# Redesigning a nanobody against signal recognition particle 19 kDa protein

The target is signal recognition particle 19 kDa protein from the TACK group: MLGDRDRVIIYPCYFDSTKSEAKGRKVPKKLAFPSPKIDEIFQAAQELNLDPIIEDKPHPSWWWEETSRISIRKVASKRKLLLMLAQKILEKRRKRT

The starting nanobody, numbered sequentially along its chain: QVQLQESGGGLVQAGGSLRLSCAASRSLSIFRQINWYRQPPGMQRELVATILKIGTINYADSVKGRFTISRDRARNTVYLQMNSLKPEDTGVYYCNAVRIPPGTGEIYQYWGQGTQVTVSS

Modelled complex:
Amino acid sequence: MLGDRDRVIIYPCYFDSTKSEAKGRKVPKKLAFPSPKIDEIFQAAQELNLDPIIEDKPHPSWWWEETSRISIRKVASKRKLLLMLAQKILEKRRKRT
Amino acid sequence: QVQLQESGGGLVQAGGSLRLSCAASRSLSIFRQINWYRQPPGMQRELVATILKIGTINYADSVKGRFTISRDRARNTVYLQMNSLKPEDTGVYYCNAVRIPPGTGEIYQYWGQGTQVTVSS
Repeated sequence: MLGDRDRVIIYPCYFDSTKSEAKGRKVPKKLAFPSPKIDEIFQAAQELNLDPIIEDKPHPSWWWEETSRISIRKVASKRKLLLMLAQKILEKRRKRT
Repeated sequence: QVQLQESGGGLVQAGGSLRLSCAASRSLSIFRQINWYRQPPGMQRELVATILKIGTINYADSVKGRFTISRDRARNTVYLQMNSLKPEDTGVYYCNAVRIPPGTGEIYQYWGQGTQVTVSS
């Protein structure tokens, strides 16, 4: 065991610039972006050494919609982690050509 | 009851190659995610490579282009092919498998005992 038992759950909608805070966005709009993907959140978490684990719902009431979330190590407050992830993802998106 | 056994570690000169194996006691299909971690001397364990059940693969930037994760479902074994090894790759390499049973959402993690990789200059 790594000895760190505290984890937080991250949903892609937390970063979605097309959603209001009432609809699930949890970062400021300046740090949000369109169409957040589970894979890019995973890569950002990996680069930040947050031990990401992807969770799916195998029998969803959401059969018509993909529903995934990421569990990460809680090495800081959830708010701080969300800002770190958002900044990393925006940095990575900016470098894609 | 899940057991993971790593093998393939050893001493190798810089520029050389090693292939690590992780044999699982259960079908690989029960795992959502299988990872290779490494712990360099005196440092924190770090995620090196990931393969998801659906086949998506991710690597740490430090090993991209040099390391390849793969699996053999018939043998319930996951591999890490490590090429162009550098002294910085030295550490204990751990296999980690993640199971998320349907319905509960609980995360179960399983770890091997680790295998030492030492890269000499």

All structures and binding effects here come from computation rather than measurement.

## CDR1 and its neighbours

Do lysine in place of Arg32 and phenylalanine in place of Tyr59 make this binder stickier to the target?

Prediction: No, less sticky. Arg32 in CDR1 forms a salt bridge with target Asp56, while Tyr59 in CDR2 grazes target Gln46. Lysine keeps the charge with less reach, but the variant cannot be placed reliably on the target, so its contacts are unknown.

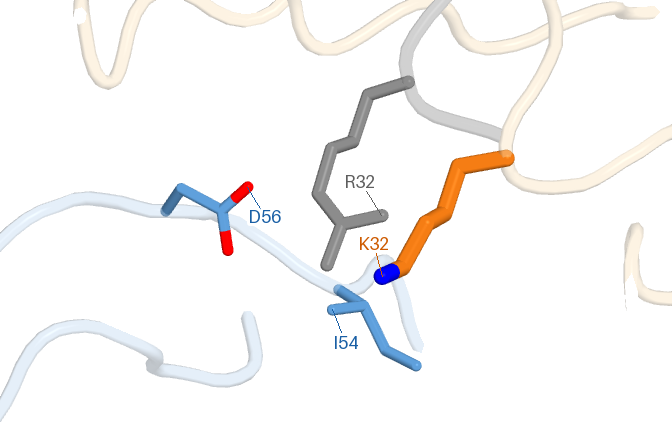
Lysine in place of Arg32, with the old side chain gray, the new one orange, and target Ile54 and Asp56 blue. In every panel, a dashed line is a polar contact in that particular model; the description keeps to bonds found in a majority of the models.

Can you say whether glutamate in place of Gln33, tyrosine in place of Asn58 and tyrosine in place of Gln109 raise binding?

Prediction: They don't; they lower it. Gln33 hydrogen-bonds to the backbone of target Pro52 and Ile54, Asn58 rests against target Phe42, and Gln109 in CDR3 brushes target Arg7 and Ile53. The new pose is uncertain. Glutamate lacks glutamine's hydrogen-bond donor, which may matter.

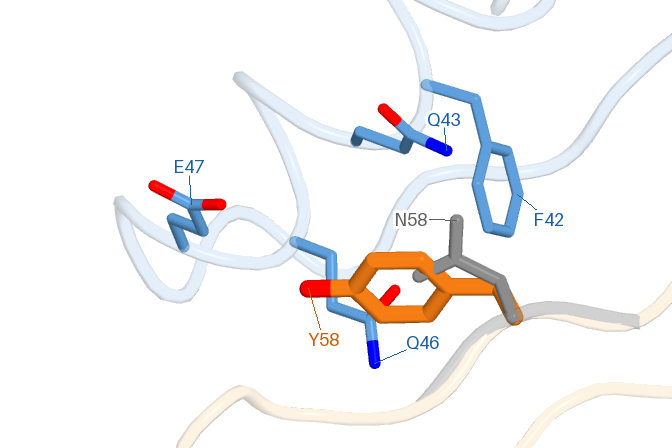
Tyrosine in place of Asn58, laid onto the earlier pose near target Phe42 and Gln43.

If you tried tyrosine in place of Gln33, methionine in place of Asn58 and threonine in place of Gly105, what would you anticipate?

Prediction: A decline. No dependable pose emerges. Gly105 only skims target Glu55, so the likelier problems are a bulky ring where Gln33 meets the target backbone, or the changed fit against target Phe42.

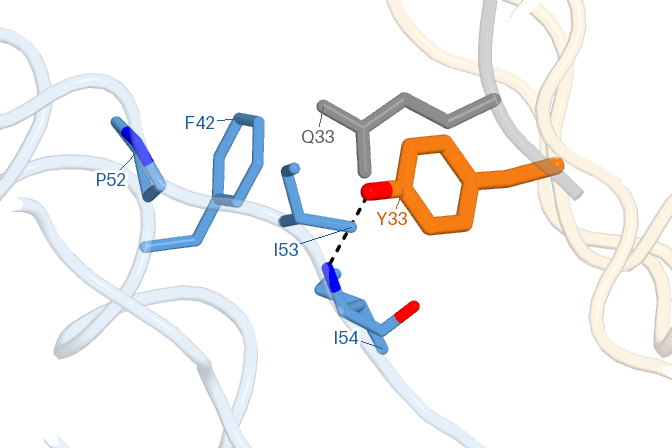
Tyrosine in place of Gln33, beside target Pro52, Ile53 and Ile54.

Do glutamine in place of Arg32, glutamate in place of Gln33 and leucine in place of Tyr59 raise, lower or preserve binding?

Prediction: They lower it. The binding position is unresolved. CDR1 trades a positive charge for a negative one near target Asp56, which may be unfavorable, and position 59 also loses its ring.

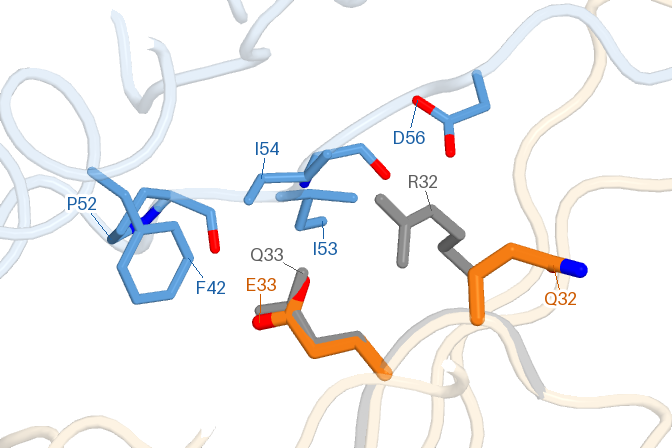
Glutamine in place of Arg32 and glutamate in place of Gln33, laid onto the earlier pose near target Pro52, Ile54 and Asp56.

## CDR2 and CDR3 along the target's strand

Would lysine in place of the binder's Ile54, phenylalanine in place of Tyr59 and alanine in place of Gly103 make it better?

Prediction: Probably, yes. Position 54 previously had no steady contact; lysine now just reaches target Asp56, whose opposite charge may suit it. Phe59 still grazes target Gln46, and position 103 stays clear. Binder Arg32 gains a hydrogen bond to the backbone of target Ile54. The credit cannot be divided, and all three replacements enter the running best.

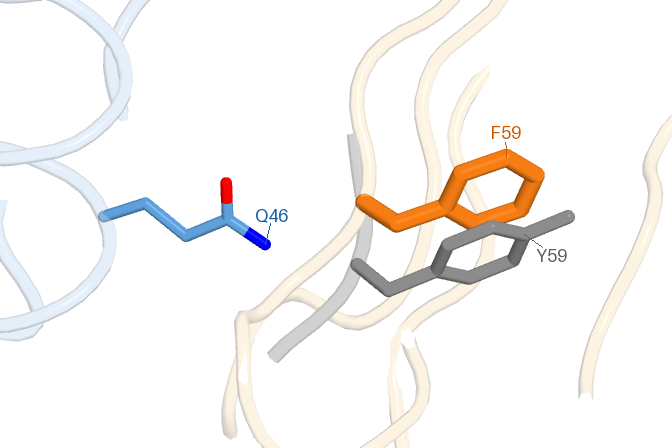
Phenylalanine in place of Tyr59, beside target Gln46.

Do glutamate in place of Gln33, methionine in place of Thr50 and arginine in place of Lys54 make the binder stickier?

Prediction: No, much less sticky. The variant finds no convincing pose. Arginine keeps the charge near target Asp56, but glutamate may disturb Gln33's backbone bonds, and methionine may crowd target Phe42, where the compact Thr50 sits.

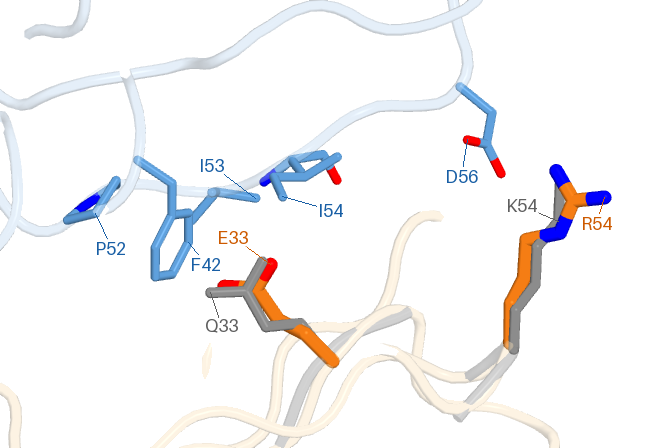
Glutamate in place of Gln33 and arginine in place of Lys54, laid onto the earlier pose near target Pro52, Ile54 and Asp56.

Can you say whether tyrosine in place of Phe59, threonine in place of Ile100 and phenylalanine in place of Gly105 raise binding?

Prediction: They don't; they lower it sharply. Ile100 lies against target Glu55, and Gly105 skims target Lys57. Threonine offers less nonpolar surface and phenylalanine could constrain the loop, though the pose is too doubtful to confirm either idea.

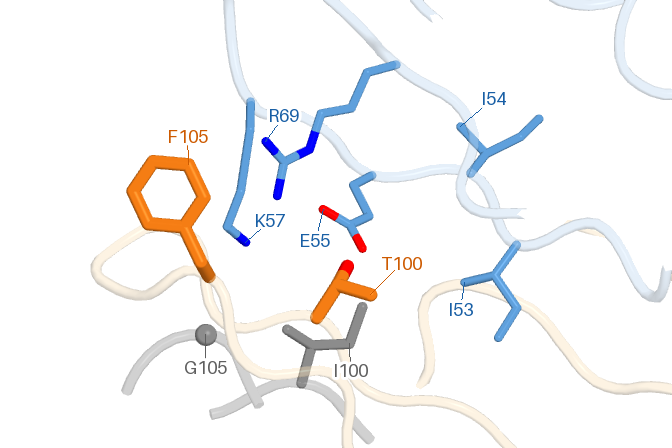
Threonine in place of Ile100 and phenylalanine in place of Gly105, near target Glu55 and Lys57.

What would you anticipate from lysine in place of Arg32, histidine in place of Asn58 and tryptophan in place of Ile107?

Prediction: A decline. All three positions touch the target: Arg32 at Ile54 and Asp56, Asn58 at Phe42, and Ile107 at Ile53. Tryptophan may be too large for that last contact, but no trustworthy pose singles it out.

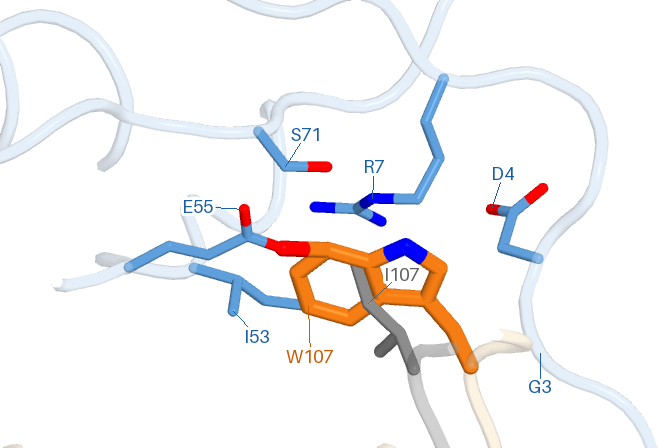
Tryptophan in place of Ile107, near target Arg7, Ile53 and Glu55.

Do valine in place of Thr56 and glutamate in place of Gln109 raise, lower or preserve binding?

Prediction: They preserve it. Position 56 loses its faint touch on target Asp39, and position 109 brushes target Met1 and Ile53 instead of Arg7 and Ile53. Binder Gly105 gains a backbone hydrogen bond to target Lys57, while Gln33 stops packing against target Ile53. These small shifts may cancel, and neither replacement is kept.

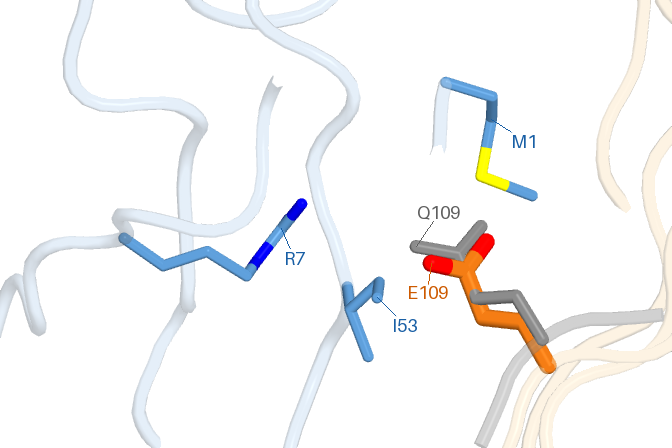
Glutamate in place of Gln109, near target Met1, Arg7 and Ile53.

Would phenylalanine in place of Leu52, glycine in place of Phe59 and methionine in place of Ile100 make the binder better?

Prediction: Probably not; it looks far worse. Leu52 and Phe59 touch the target only lightly, and Ile100 leans on target Glu55. With no settled pose, contacts explain little; removing the side chain at 59 might loosen the nanobody itself.

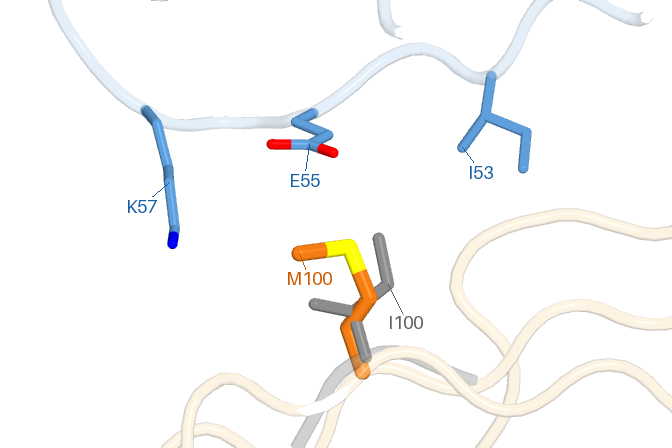
Methionine in place of Ile100, laid onto the earlier pose near target Ile53, Glu55 and Lys57.

## Around target Ile53 and Ile54

Do asparagine in place of Arg32, valine in place of Gln33 and valine in place of Ile107 make the binder stickier?

Prediction: No, much less sticky. The variant's placement is unreliable. Valine's side chain cannot make Gln33's hydrogen bonds, and both valines shorten residues that press on target Ile53, so the strand may be gripped less well.

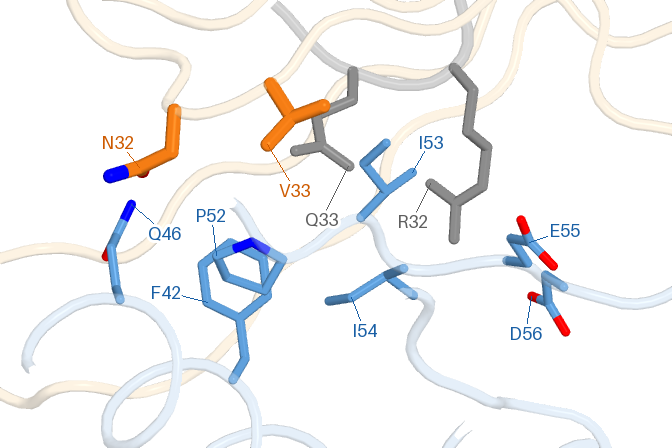
Asparagine in place of Arg32 and valine in place of Gln33, near target Pro52, Ile54 and Asp56.

Can you say whether phenylalanine in place of Leu52, threonine in place of Val98 and valine in place of Ile107 raise binding?

Prediction: They don't; they lower it steeply. Val98 and Ile107 both cover target Ile53. Making one polar and the other smaller plausibly weakens that hydrophobic patch, though phenylalanine near target Ile54 could contribute, and the pose is unclear.

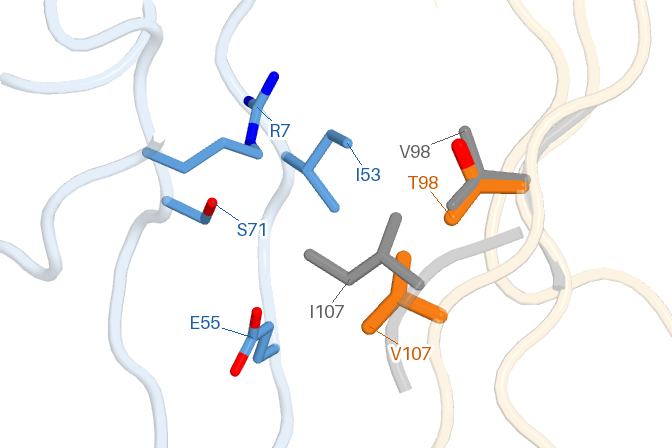
Threonine in place of Val98 and valine in place of Ile107, laid onto the earlier pose near target Ile53 and Glu55.

What would you anticipate from methionine in place of Arg32, glycine in place of Val98 and serine in place of Ile107?

Prediction: A large decline. No credible pose appears. Methionine cannot form the salt bridge to target Asp56, and glycine and serine remove most of the nonpolar cover over target Ile53, again suggesting that this patch matters.

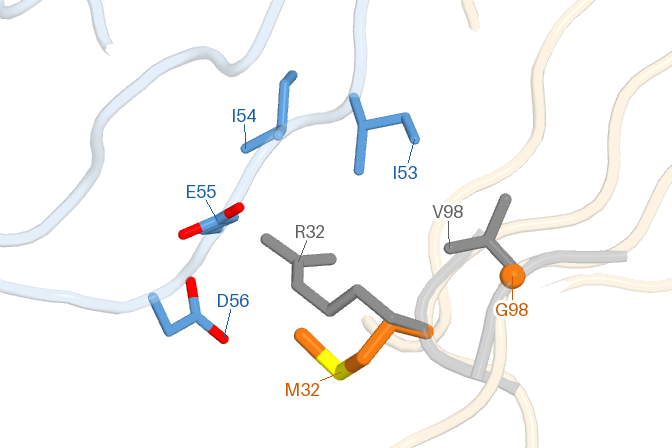
Methionine in place of Arg32 and glycine in place of Val98, laid onto the earlier pose near target Ile53 and Asp56.

## The helix face and the adjoining strand

Do asparagine in place of Thr50, serine in place of Thr56 and tryptophan in place of Phe59 raise, lower or preserve binding?

Prediction: They lower it greatly. Thr50 sits against target Phe42, while Thr56 and Phe59 only graze the same helix. Asparagine may suit the aromatic ring poorly, or tryptophan may not fit; the ambiguous pose leaves both possible.

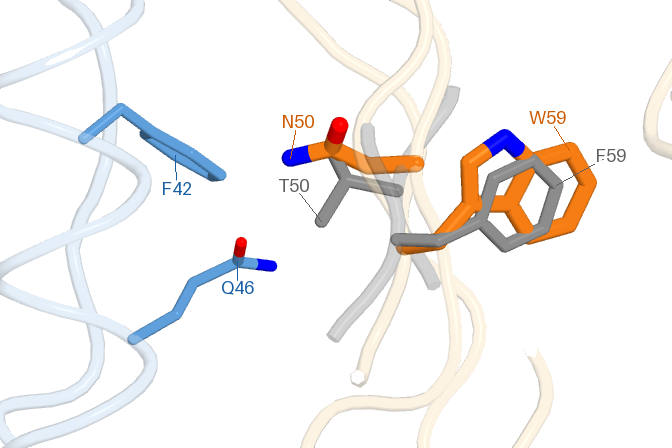
Asparagine in place of Thr50 and tryptophan in place of Phe59, near target Phe42 and Gln46.

Would phenylalanine in place of Arg32, isoleucine in place of Lys54 and tyrosine in place of Phe59 make the binder better?

Prediction: Probably not; it looks far worse. Both positive side chains near target Asp56 become hydrophobic, perhaps leaving that acid without a partner. The modelling offers no firm pose to check this against.

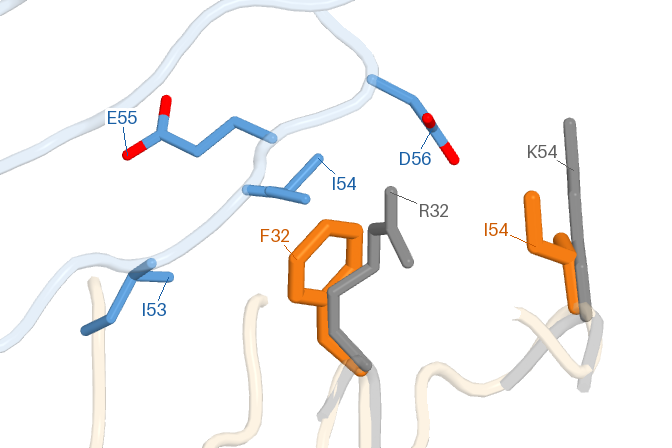
Phenylalanine in place of Arg32 and isoleucine in place of Lys54, laid onto the earlier pose near target Ile54 and Asp56.

Do tyrosine in place of Asn58 and asparagine in place of Pro101 make the binder stickier?

Prediction: Yes, much stickier. Asn58 met only target Phe42; tyrosine packs against target Asp39, Phe42 and Ile54 and hydrogen-bonds to Asp39. Binder Phe59 gains a backbone hydrogen bond to target Gln43. Position 101 has no steady contact before or after, so tyrosine is the likelier cause, although it is not tested alone. Its earlier poor showing may reflect its companions, including Glu33. Both replacements join the running best.

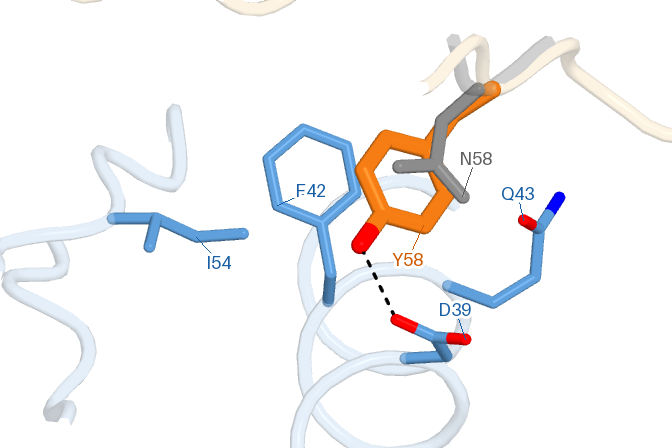
Tyrosine in place of Asn58, among target Asp39, Phe42, Gln43 and Ile54.

Can you say whether methionine in place of Gln33 and asparagine in place of Ile100 raise binding?

Prediction: They don't; they lower it markedly. Even with Tyr58 present, the pose becomes uncertain. Methionine lacks the amide for bonding to the backbone of target Pro52 and Ile54, and asparagine may fit less well than isoleucine against target Glu55.

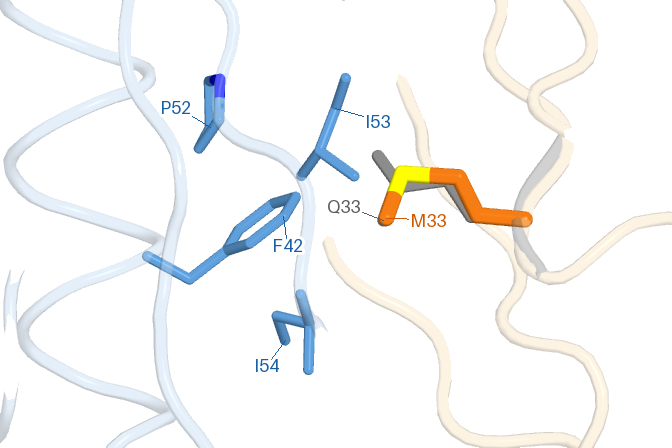
Methionine in place of Gln33, laid onto the earlier pose near target Pro52, Ile53 and Ile54.

What would you anticipate from serine in place of Arg32, tyrosine in place of Phe59 and isoleucine in place of Gln109?

Prediction: An improvement. Serine gives up all of Arg32's steady contacts, including the salt bridge to target Asp56, so that bridge appears dispensable here. Tyr59 keeps the backbone bond to target Gln43. Ile109 turns a light touch into packing on target Ile53, while Gln33 loses its packing there, and binder Leu52 settles against target Ile54. The new hydrophobic contacts may outweigh the losses. All three replacements are carried forward.

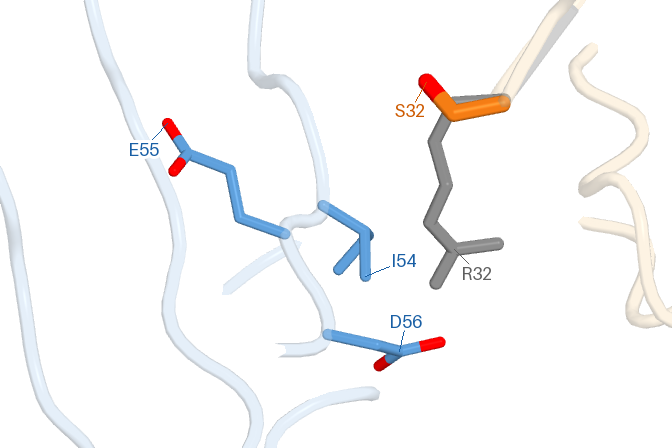
Serine in place of Arg32, near target Ile54, Glu55 and Asp56.

Do isoleucine in place of Gln33, methionine in place of Tyr58 and glutamine in place of Val98 raise, lower or preserve binding?

Prediction: They lower it substantially. No reliable pose remains. The replacements remove the amide that bonds to the target backbone, take away the phenol that meets target Asp39 and Phe42, and put a polar group by target Ile53. Any of these could be responsible.

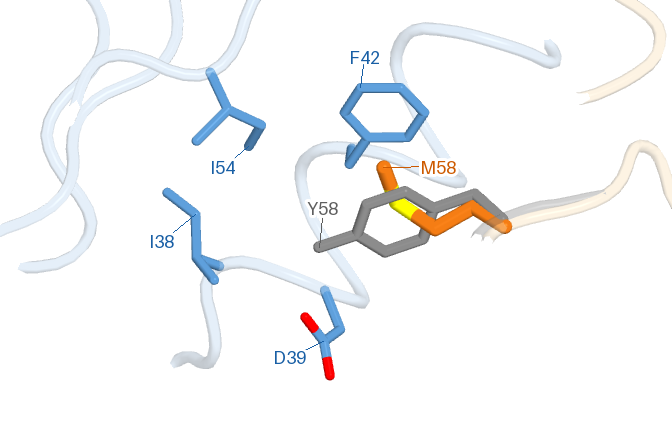
Methionine in place of Tyr58, laid onto the earlier pose near target Asp39, Phe42 and Ile54.

## What the target wants

The best design overall is predicted to bind far better than the start, with a confidently modelled interface. Its new residues are Ser32, Lys54, Tyr58, Asn101, Ala103 and Ile109: QVQLQESGGGLVQAGGSLRLSCAASRSLSIFSQINWYRQPPGMQRELVATILKKGTIYYADSVKGRFTISRDRARNTVYLQMNSLKPEDTGVYYCNAVRINPATGEIYIYWGQGTQVTVSS

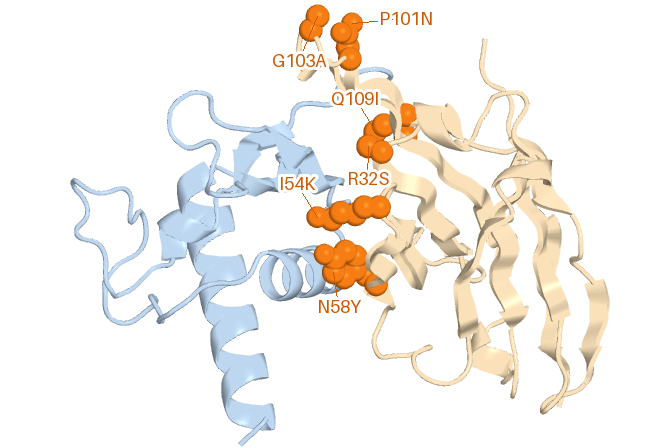
The final complex, with the target pale blue, the binder pale orange and the changed side chains as orange spheres.

On the target's helix, the predictions favor tyrosine at binder position 58, with a ring for target Phe42 and a hydroxyl for target Asp39, alongside compact Thr50. Position 59 bonds through its backbone and accepts tyrosine or phenylalanine.

Along the target's strand, they favor Gln33 for backbone hydrogen bonds and branched hydrophobic residues around it: binder Val98, Ile107 and Ile109 on target Ile53, Leu52 on target Ile54, and Ile100 on target Glu55. Position 32 can do without arginine, at least when Lys54 and Tyr58 are present.

The unaltered framework contributes too. Binder Tyr37 hydrogen-bonds to target Asp51, Gln44 and the Arg45 backbone to target Asn49, and Leu47 lies against target Phe42, Gln46 and Pro52. Binder Asp61 pairs with target Lys92, despite sitting near the like-charged target Glu47.

The predictions discourage replacing Gln33 or Thr50, and shrinking or adding polarity to Val98, Ile100 or Ile107. Every such design fares worse, though each carries several replacements, so the individual costs remain inferences.